# Tuning a nanobody against a RelE/ParE family toxin

The target is a type II toxin-antitoxin system RelE/ParE family toxin from Sphingobacteriaceae.

Target sequence: MAKRRLVISRSAYLDIDRIVEFNNTRNQSDTYSKKIIKGLFSYFNVLIVNPNIGIKTNDPKVLLLVWDLFYILYEVSNNLIIILSIYHQKENLKR

Starting nanobody, numbered sequentially along the chain: QVQLQESGGGLVQPGGSLRLSCAASGRTFSIIATSWFRQAPGKEREFVAVAYRIGGFTFYADSVQGRFTVSRDDAKNTVYLQMNSLKPEDTAVYYCAIQDLDSEEDTKEYWGQGTQVTVSS

A model of the two together, with the target as the first chain:
């Protein structure tokens, strides 16, 4: 099957930015947040190769991928994989 | 608002190289990602490459992987598409597009006018 384009939604982009800002402030260093971003994008590439590895949610179009302490919600269509939101374990309690 | 200006297209022999530019002006801080698409005559527009601002990460279509490189020059608000080992099937109008943080739609992209690339022996 042809490779789908991966799109990071506005909401997911803001989630990544929030996660980065939180860790940089807490650690007074960008070292850990760089590792988080590298890991996230590595798993986005995994989704491109195998888009159906996620756990089904109550919405039939939305899948959940668990990586480390992060939850990644995404949608798969004919042409696209859309990253919908990203939560850290502690952030999930706030949502 | 963001305005996009593509340049660098032209006629090149098979095996040759071109570098396309996508210069952005206006509210460039709100740009999340810059993508390249192409459309050959009689075909649907297809994805070529994307460069994300955060993390500097890139993705490529299978058909161009290893031959094309997308890069960013943030000081100039410009994204480049370096196209090497060009083939006749790369002949198309190339469009840059941006994904904007200020868009009300999460996947909305704004497009340039395109630049023609012709690979002919």
């Amino acid at each position: 099957m042809a490779k789908r384009r991966l799109v990071i939604s506005r909401s997911a982009y803001l989630d990544i930015d929030r996660i980065v800002e939180f860790n940089n402030t807490r650690n007074q260093s960008d070292t850990y947040s760089k590792k988080i971003i590298k890991g996230l994008f590595s798993y986005f590439n995994v989704l491109i190769v195998n888009p159906n590895i996620g756990i089904k949610t109550n919405d039939p179009k939305v899948l959940l991928l668990v990586w480390d302490l992060f939850y990644i919600l995404y949608e798969v269509s004919n042409n696209l994989i859309i990253i919908l939101s990203i939560y850290h374990q502690k952030e999930n309690l706030k949502r | 608002q963001v305005q996009l200006q593509e340049s660098g297209g032209g006629l090149v022999q098979p095996g040759g190289s071109l570098r396309l530019s996508c210069a952005a002006s206006g509210r460039t801080f709100s740009i999340i990602a810059t993508s390249w698409f192409r459309q050959a005559p009689g075909k649907e527009r297809e994805f070529v490459a994307v460069a994300y601002r955060i993390g500097g990460f890139t993705f490529y279509a299978d058909s161009v992987q290893g031959r094309f490189t997308v890069s960013r020059d943030d000081a100039k608000n410009t994204v480049y598409l370096q196209m090497n080992s060009l083939k006749p099937e790369d002949t198309a109008v190339y469009y840059c597009a941006i994904q904007d943080l200020d868009s009300e739609e999460d996947t909305k992209e704004y497009w340039g006018q395109g630049t023609q690339v012709t690979v002919s022996s």

All structures and binding changes here are computed predictions, not lab measurements.

## CDR2 and the far end of CDR3

The first variant combines Y52L and F59L. The binder's Tyr52 hydrogen-bonds to the target's Ile8 backbone and touches Phe41, while its Phe59 rests against target Leu6, Asn45 and Ile48. The predicted grip is far looser, so the starting design remains the template. No reliable binding pose emerges, perhaps because leucine lacks both the rings' reach and tyrosine's hydroxyl.

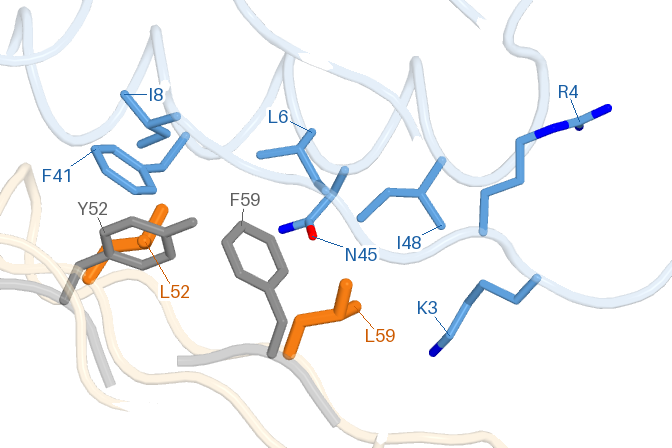
Y52L and F59L overlaid on the template's pose near target Leu6, Ile8 and Phe41, with old side chains gray, new ones orange and target residues blue. Throughout, dashed lines are the polar contacts of just the one model drawn; the discussion ignores those that don't recur across predictions.

F57G removes a ring that touches target Phe41, and E109R replaces the salt-bridge partner of target Arg5. Computationally, this binder compares very unfavorably with the template and has no clear pose. Glycine probably leaves a gap, while arginine sets like charges together.

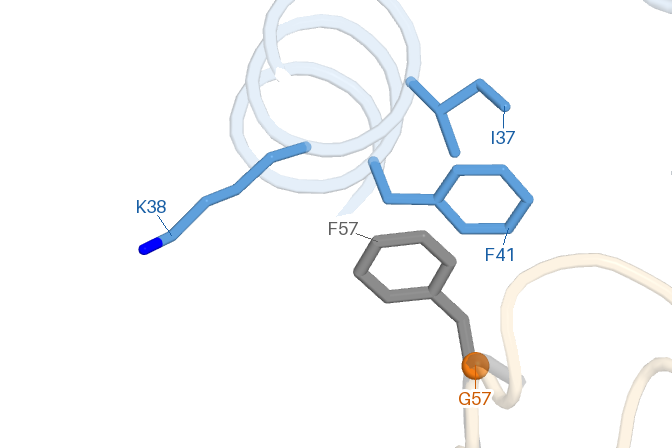
F57G overlaid on the template's pose near target Ile37, Lys38 and Phe41.

Next come I54F, at a contact with target Tyr13 and Ile16, and E109L, at the same salt bridge. Together they yield a much looser predicted binder of uncertain placement. Both replacements of Glu109 remove its negative charge, a plausible cost, though neither is tested alone.

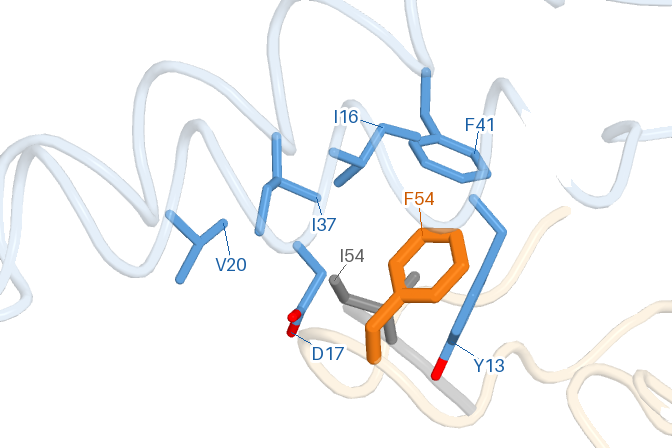
I54F beside target Tyr13, Ile16 and Ile37.

D106N changes a residue lying along target Ser9 and Arg10, and T107V one touching target Val7 and Ile82. This variant badly underperforms the template in predicted binding, and its pose is unresolved. Shape hardly changes, so the lost charge or hydroxyl may be responsible.

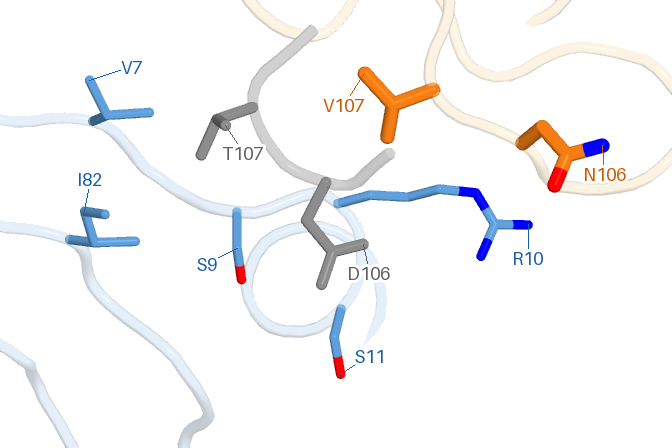
D106N and T107V overlaid on the template's pose near target Val7, Ser9 and Arg10.

## Along the target's first strand

F59Q replaces the ring beside target Leu6, Asn45 and Ile48, while S103N alters a residue grazing target Arg10. The modelled grip is tighter, and this variant becomes the template. Gln59 hydrogen-bonds to the backbone of target Arg4 and Leu6 and still reaches Ile48, whereas the binder's Asn103 stays peripheral. An amide probably suits this exposed backbone better than a ring does.

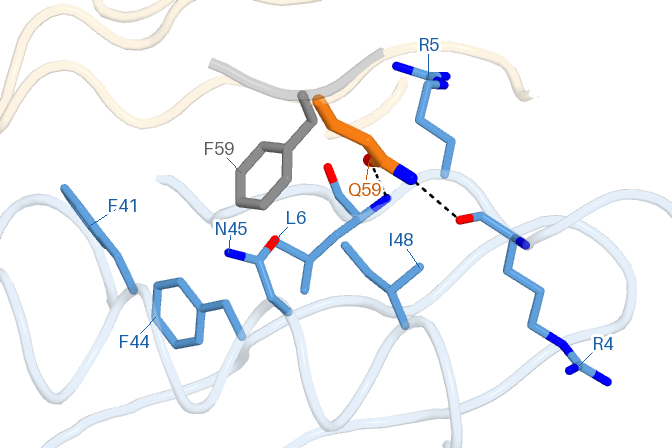
F59Q beside target Arg4, Leu6 and Ile48.

Q59F swaps that amide back, alongside K108F at a position with no lasting target contact. In the computation, this binder compares unfavorably with the template. Phe59 keeps only target Ile48, and the binder's Phe108 just brushes target Arg5. This supports a role for glutamine's hydrogen bonds without isolating it.

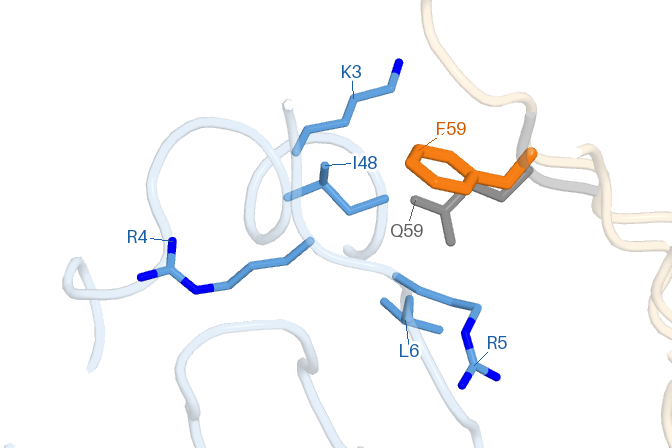
Q59F beside target Arg4, Leu6 and Ile48.

## Facing the target's helices

G55Y enlarges a residue skimming target Ile37 and Phe41, and L101Y changes one that touches target Leu14 and bonds through its backbone to Arg10. The pair yields a far looser predicted binder with no dependable pose. Either tyrosine could be too bulky for its site.

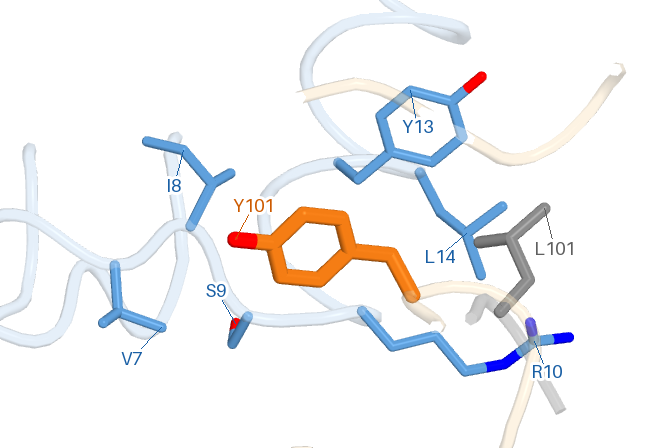
L101Y beside target Arg10, Tyr13 and Leu14.

R53S alters a marginal contact with target Tyr13, and F57R replaces a ring now nestled against target Leu6, Phe41 and Phe44. Predicted binding falls far short of the template's, and the complex is poorly defined. A charge likely fits badly in that hydrophobic patch.

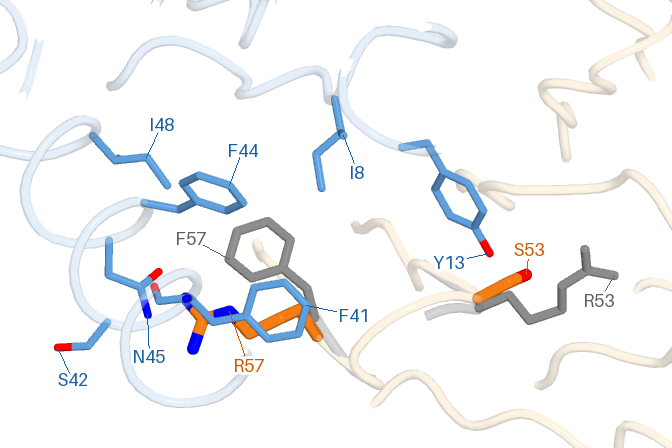
R53S and F57R overlaid on the template's pose near target Tyr13, Phe41 and Phe44.

Y52F removes the hydroxyl bonded to target Ile8, while I54W enlarges the residue against target Tyr13 and Ile16. The expected grip is looser than before. Both rings make broader contacts, with Trp54 reaching target Ile8, Ile37 and Phe41, but these apparently cannot repay the lost hydrogen bond.

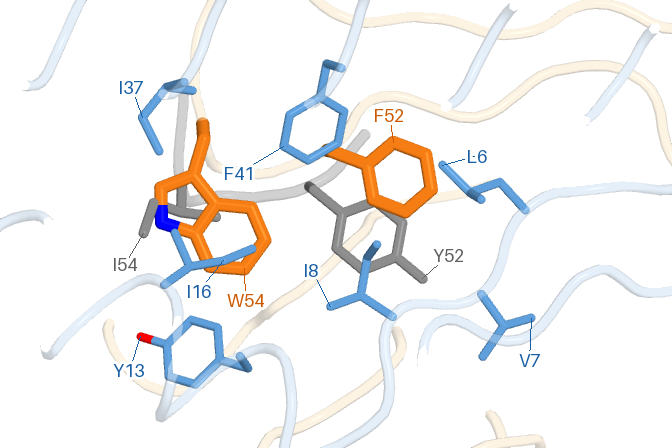
Y52F and I54W among target Ile8, Tyr13, Ile37 and Phe41.

Y52F appears again, now with L101R at the contact with target Leu14. Computationally, this binder fares much worse than the template and finds no convincing pose. Beyond the missing hydroxyl, arginine may be unwelcome so close to target Arg10.

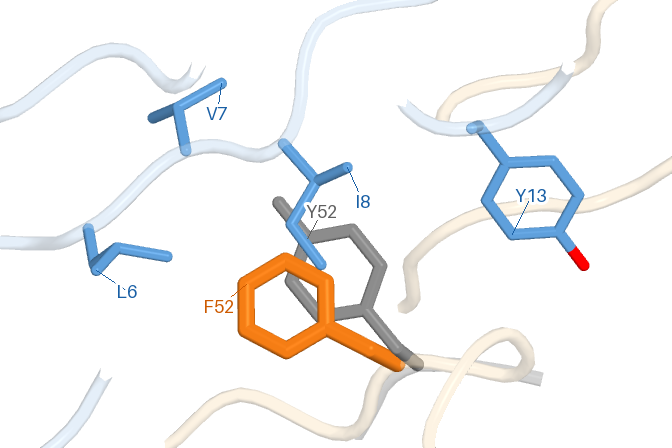
Y52F overlaid on the template's pose near target Ile8 and Tyr13.

## Around target Arg5 and Ile8

S35N changes a CDR1 residue with no stable target contact, and N103S restores serine at the fringe of target Arg10. They yield a tighter predicted binder, which becomes the template. Asn35 hydrogen-bonds to target Arg5, plausibly because it reaches farther than serine. The binder's Ser103 remains marginal, while its Asp106 gains a bond to the target's Ser11 backbone.

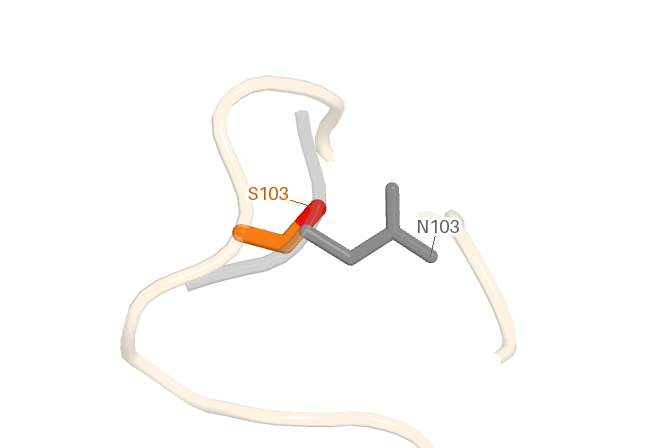
N103S, with no target residue close enough to be drawn.

Y52K replaces the tyrosine bonded to target Ile8, and I54L reshapes a contact with target Tyr13, Ile16 and Ile37. This variant greatly underperforms the template in modelled binding and cannot be placed reliably. Flexible, charged lysine is probably a poor substitute for a ring holding a hydroxyl in position.

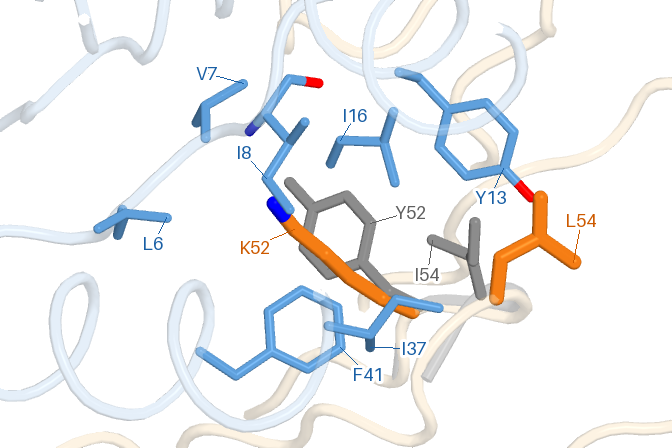
Y52K and I54L overlaid on the template's pose near target Ile8, Tyr13 and Ile16.

## Around target Arg10

I32V trims a side chain lying against target Arg10 and Tyr13, while S103W enlarges one at the edge of Arg10. The predicted grip is far looser. Trp103 makes a backbone bond to target Arg10, but the binder's Val32 retains only target Tyr13, and its Asp106 loses a bond to target Ser11. Valine may be too short, or tryptophan may disturb the loop.

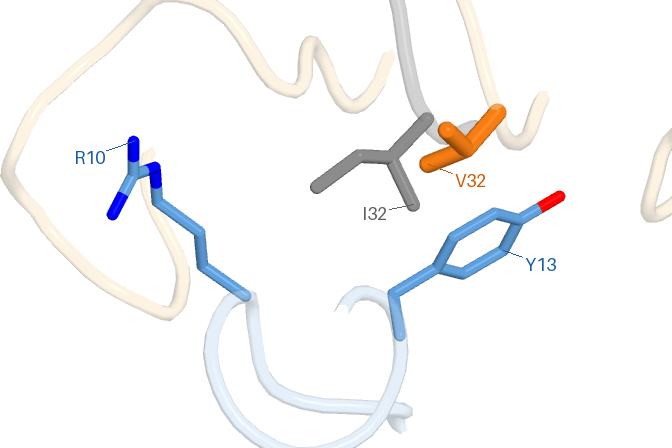
I32V beside target Arg10 and Tyr13.

Q99Y changes a residue bonded to the target's Ile8 backbone, and D106E lengthens one bonded to target Arg10 and Ser11. Computed binding compares unfavorably with the template's. Tyr99 bonds to the backbone of target Ile8 and Arg10, but the binder's Glu106 scarcely engages and its Asn35 lets go of target Arg5. Aspartate's shorter reach may be what this polar site requires.

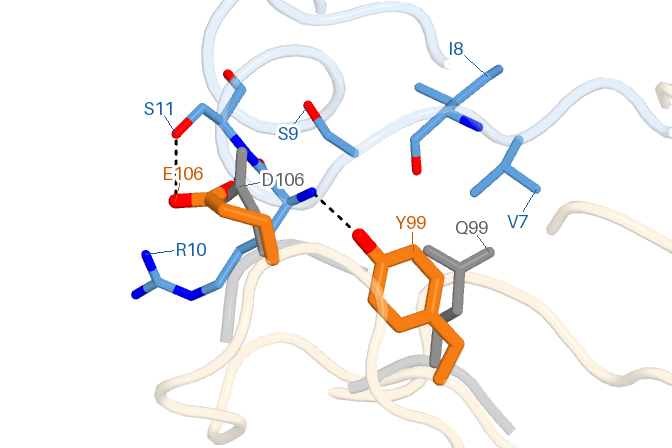
Q99Y and D106E beside target Ile8, Ser9, Arg10 and Ser11.

I32F puts a ring at the contact with target Arg10 and Tyr13, and L101I shifts the branch of the side chain against target Leu14. The result is a tighter predicted binder and a new template. Phe32 adds target Ser9 to its contacts, and the binder's Ile101 adds target Tyr13. Both seem to cover more surface while preserving the existing fit.

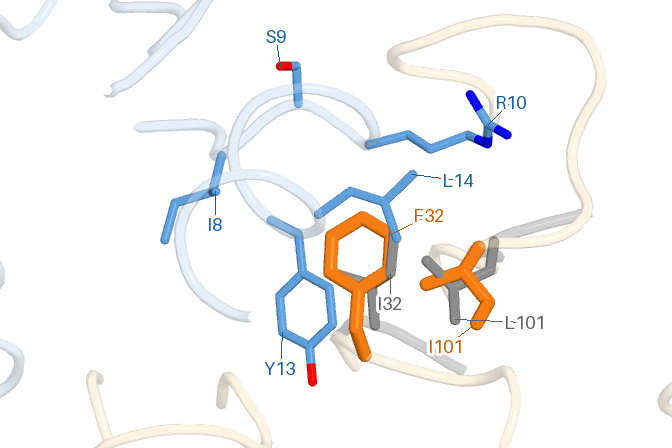
I32F and L101I beside target Ser9, Arg10, Tyr13 and Leu14.

## The patches at target Phe41 and Val7

F57M replaces the ring against target Leu6, Phe41 and Phe44, while T107F enlarges a residue touching target Val7 and Ser9. This variant trails the template by a wide margin in predicted binding. Met57 keeps only target Phe41, the binder's Phe107 merely grazes target Leu80, and its Tyr52 loses the bond to target Ile8. Methionine likely covers too little, and phenylalanine may not fit threonine's place.

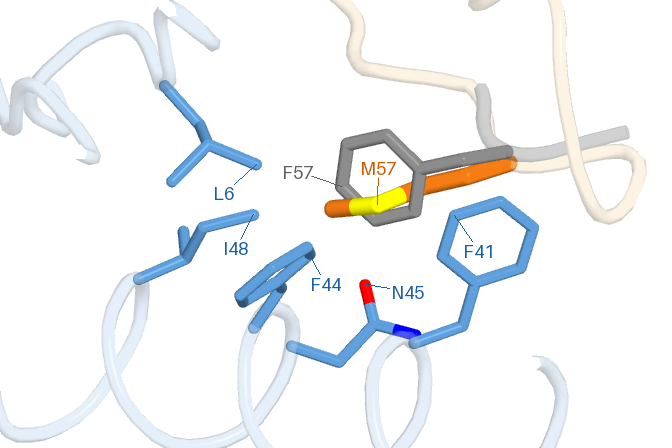
F57M beside target Leu6, Phe41 and Phe44.

## The whole interface

The best design carries I32F, S35N, F59Q and L101I. It is predicted to bind far better than the starting nanobody, with moderate confidence in the modelled interface.

Final sequence: QVQLQESGGGLVQPGGSLRLSCAASGRTFSIFATNWFRQAPGKEREFVAVAYRIGGFTQYADSVQGRFTVSRDDAKNTVYLQMNSLKPEDTAVYYCAIQDIDSEEDTKEYWGQGTQVTVSS

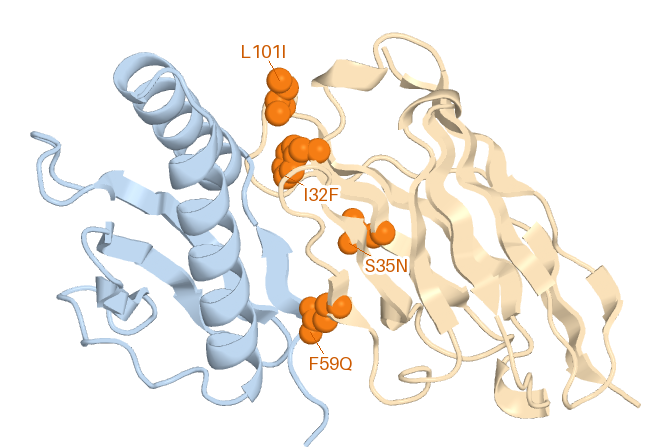
The final complex, with the target pale blue, the binder pale orange and side chains that differ from the start as orange spheres.

Because mutations come in pairs, each position's preference is an inference. The predictions favor hydrogen bonds along the target's backbone from Arg4 to Ser11, supplied by the binder's Tyr52 hydroxyl, the amides of Gln59 and Gln99, and the short acid Asp106. Target Arg5 appears to suit an amide at binder position 35 and a negative charge at 109.

Against the helices, the predictions favor aromatic rings at binder positions 32 and 57 and medium-sized, branched hydrophobic residues at 54 and 101. They argue against positive charge at 52, 57, 101 or 109, bulky rings at 54, 55, 101, 103 or 107, and giving up hydrogen bonds to the target's backbone in exchange for more packing.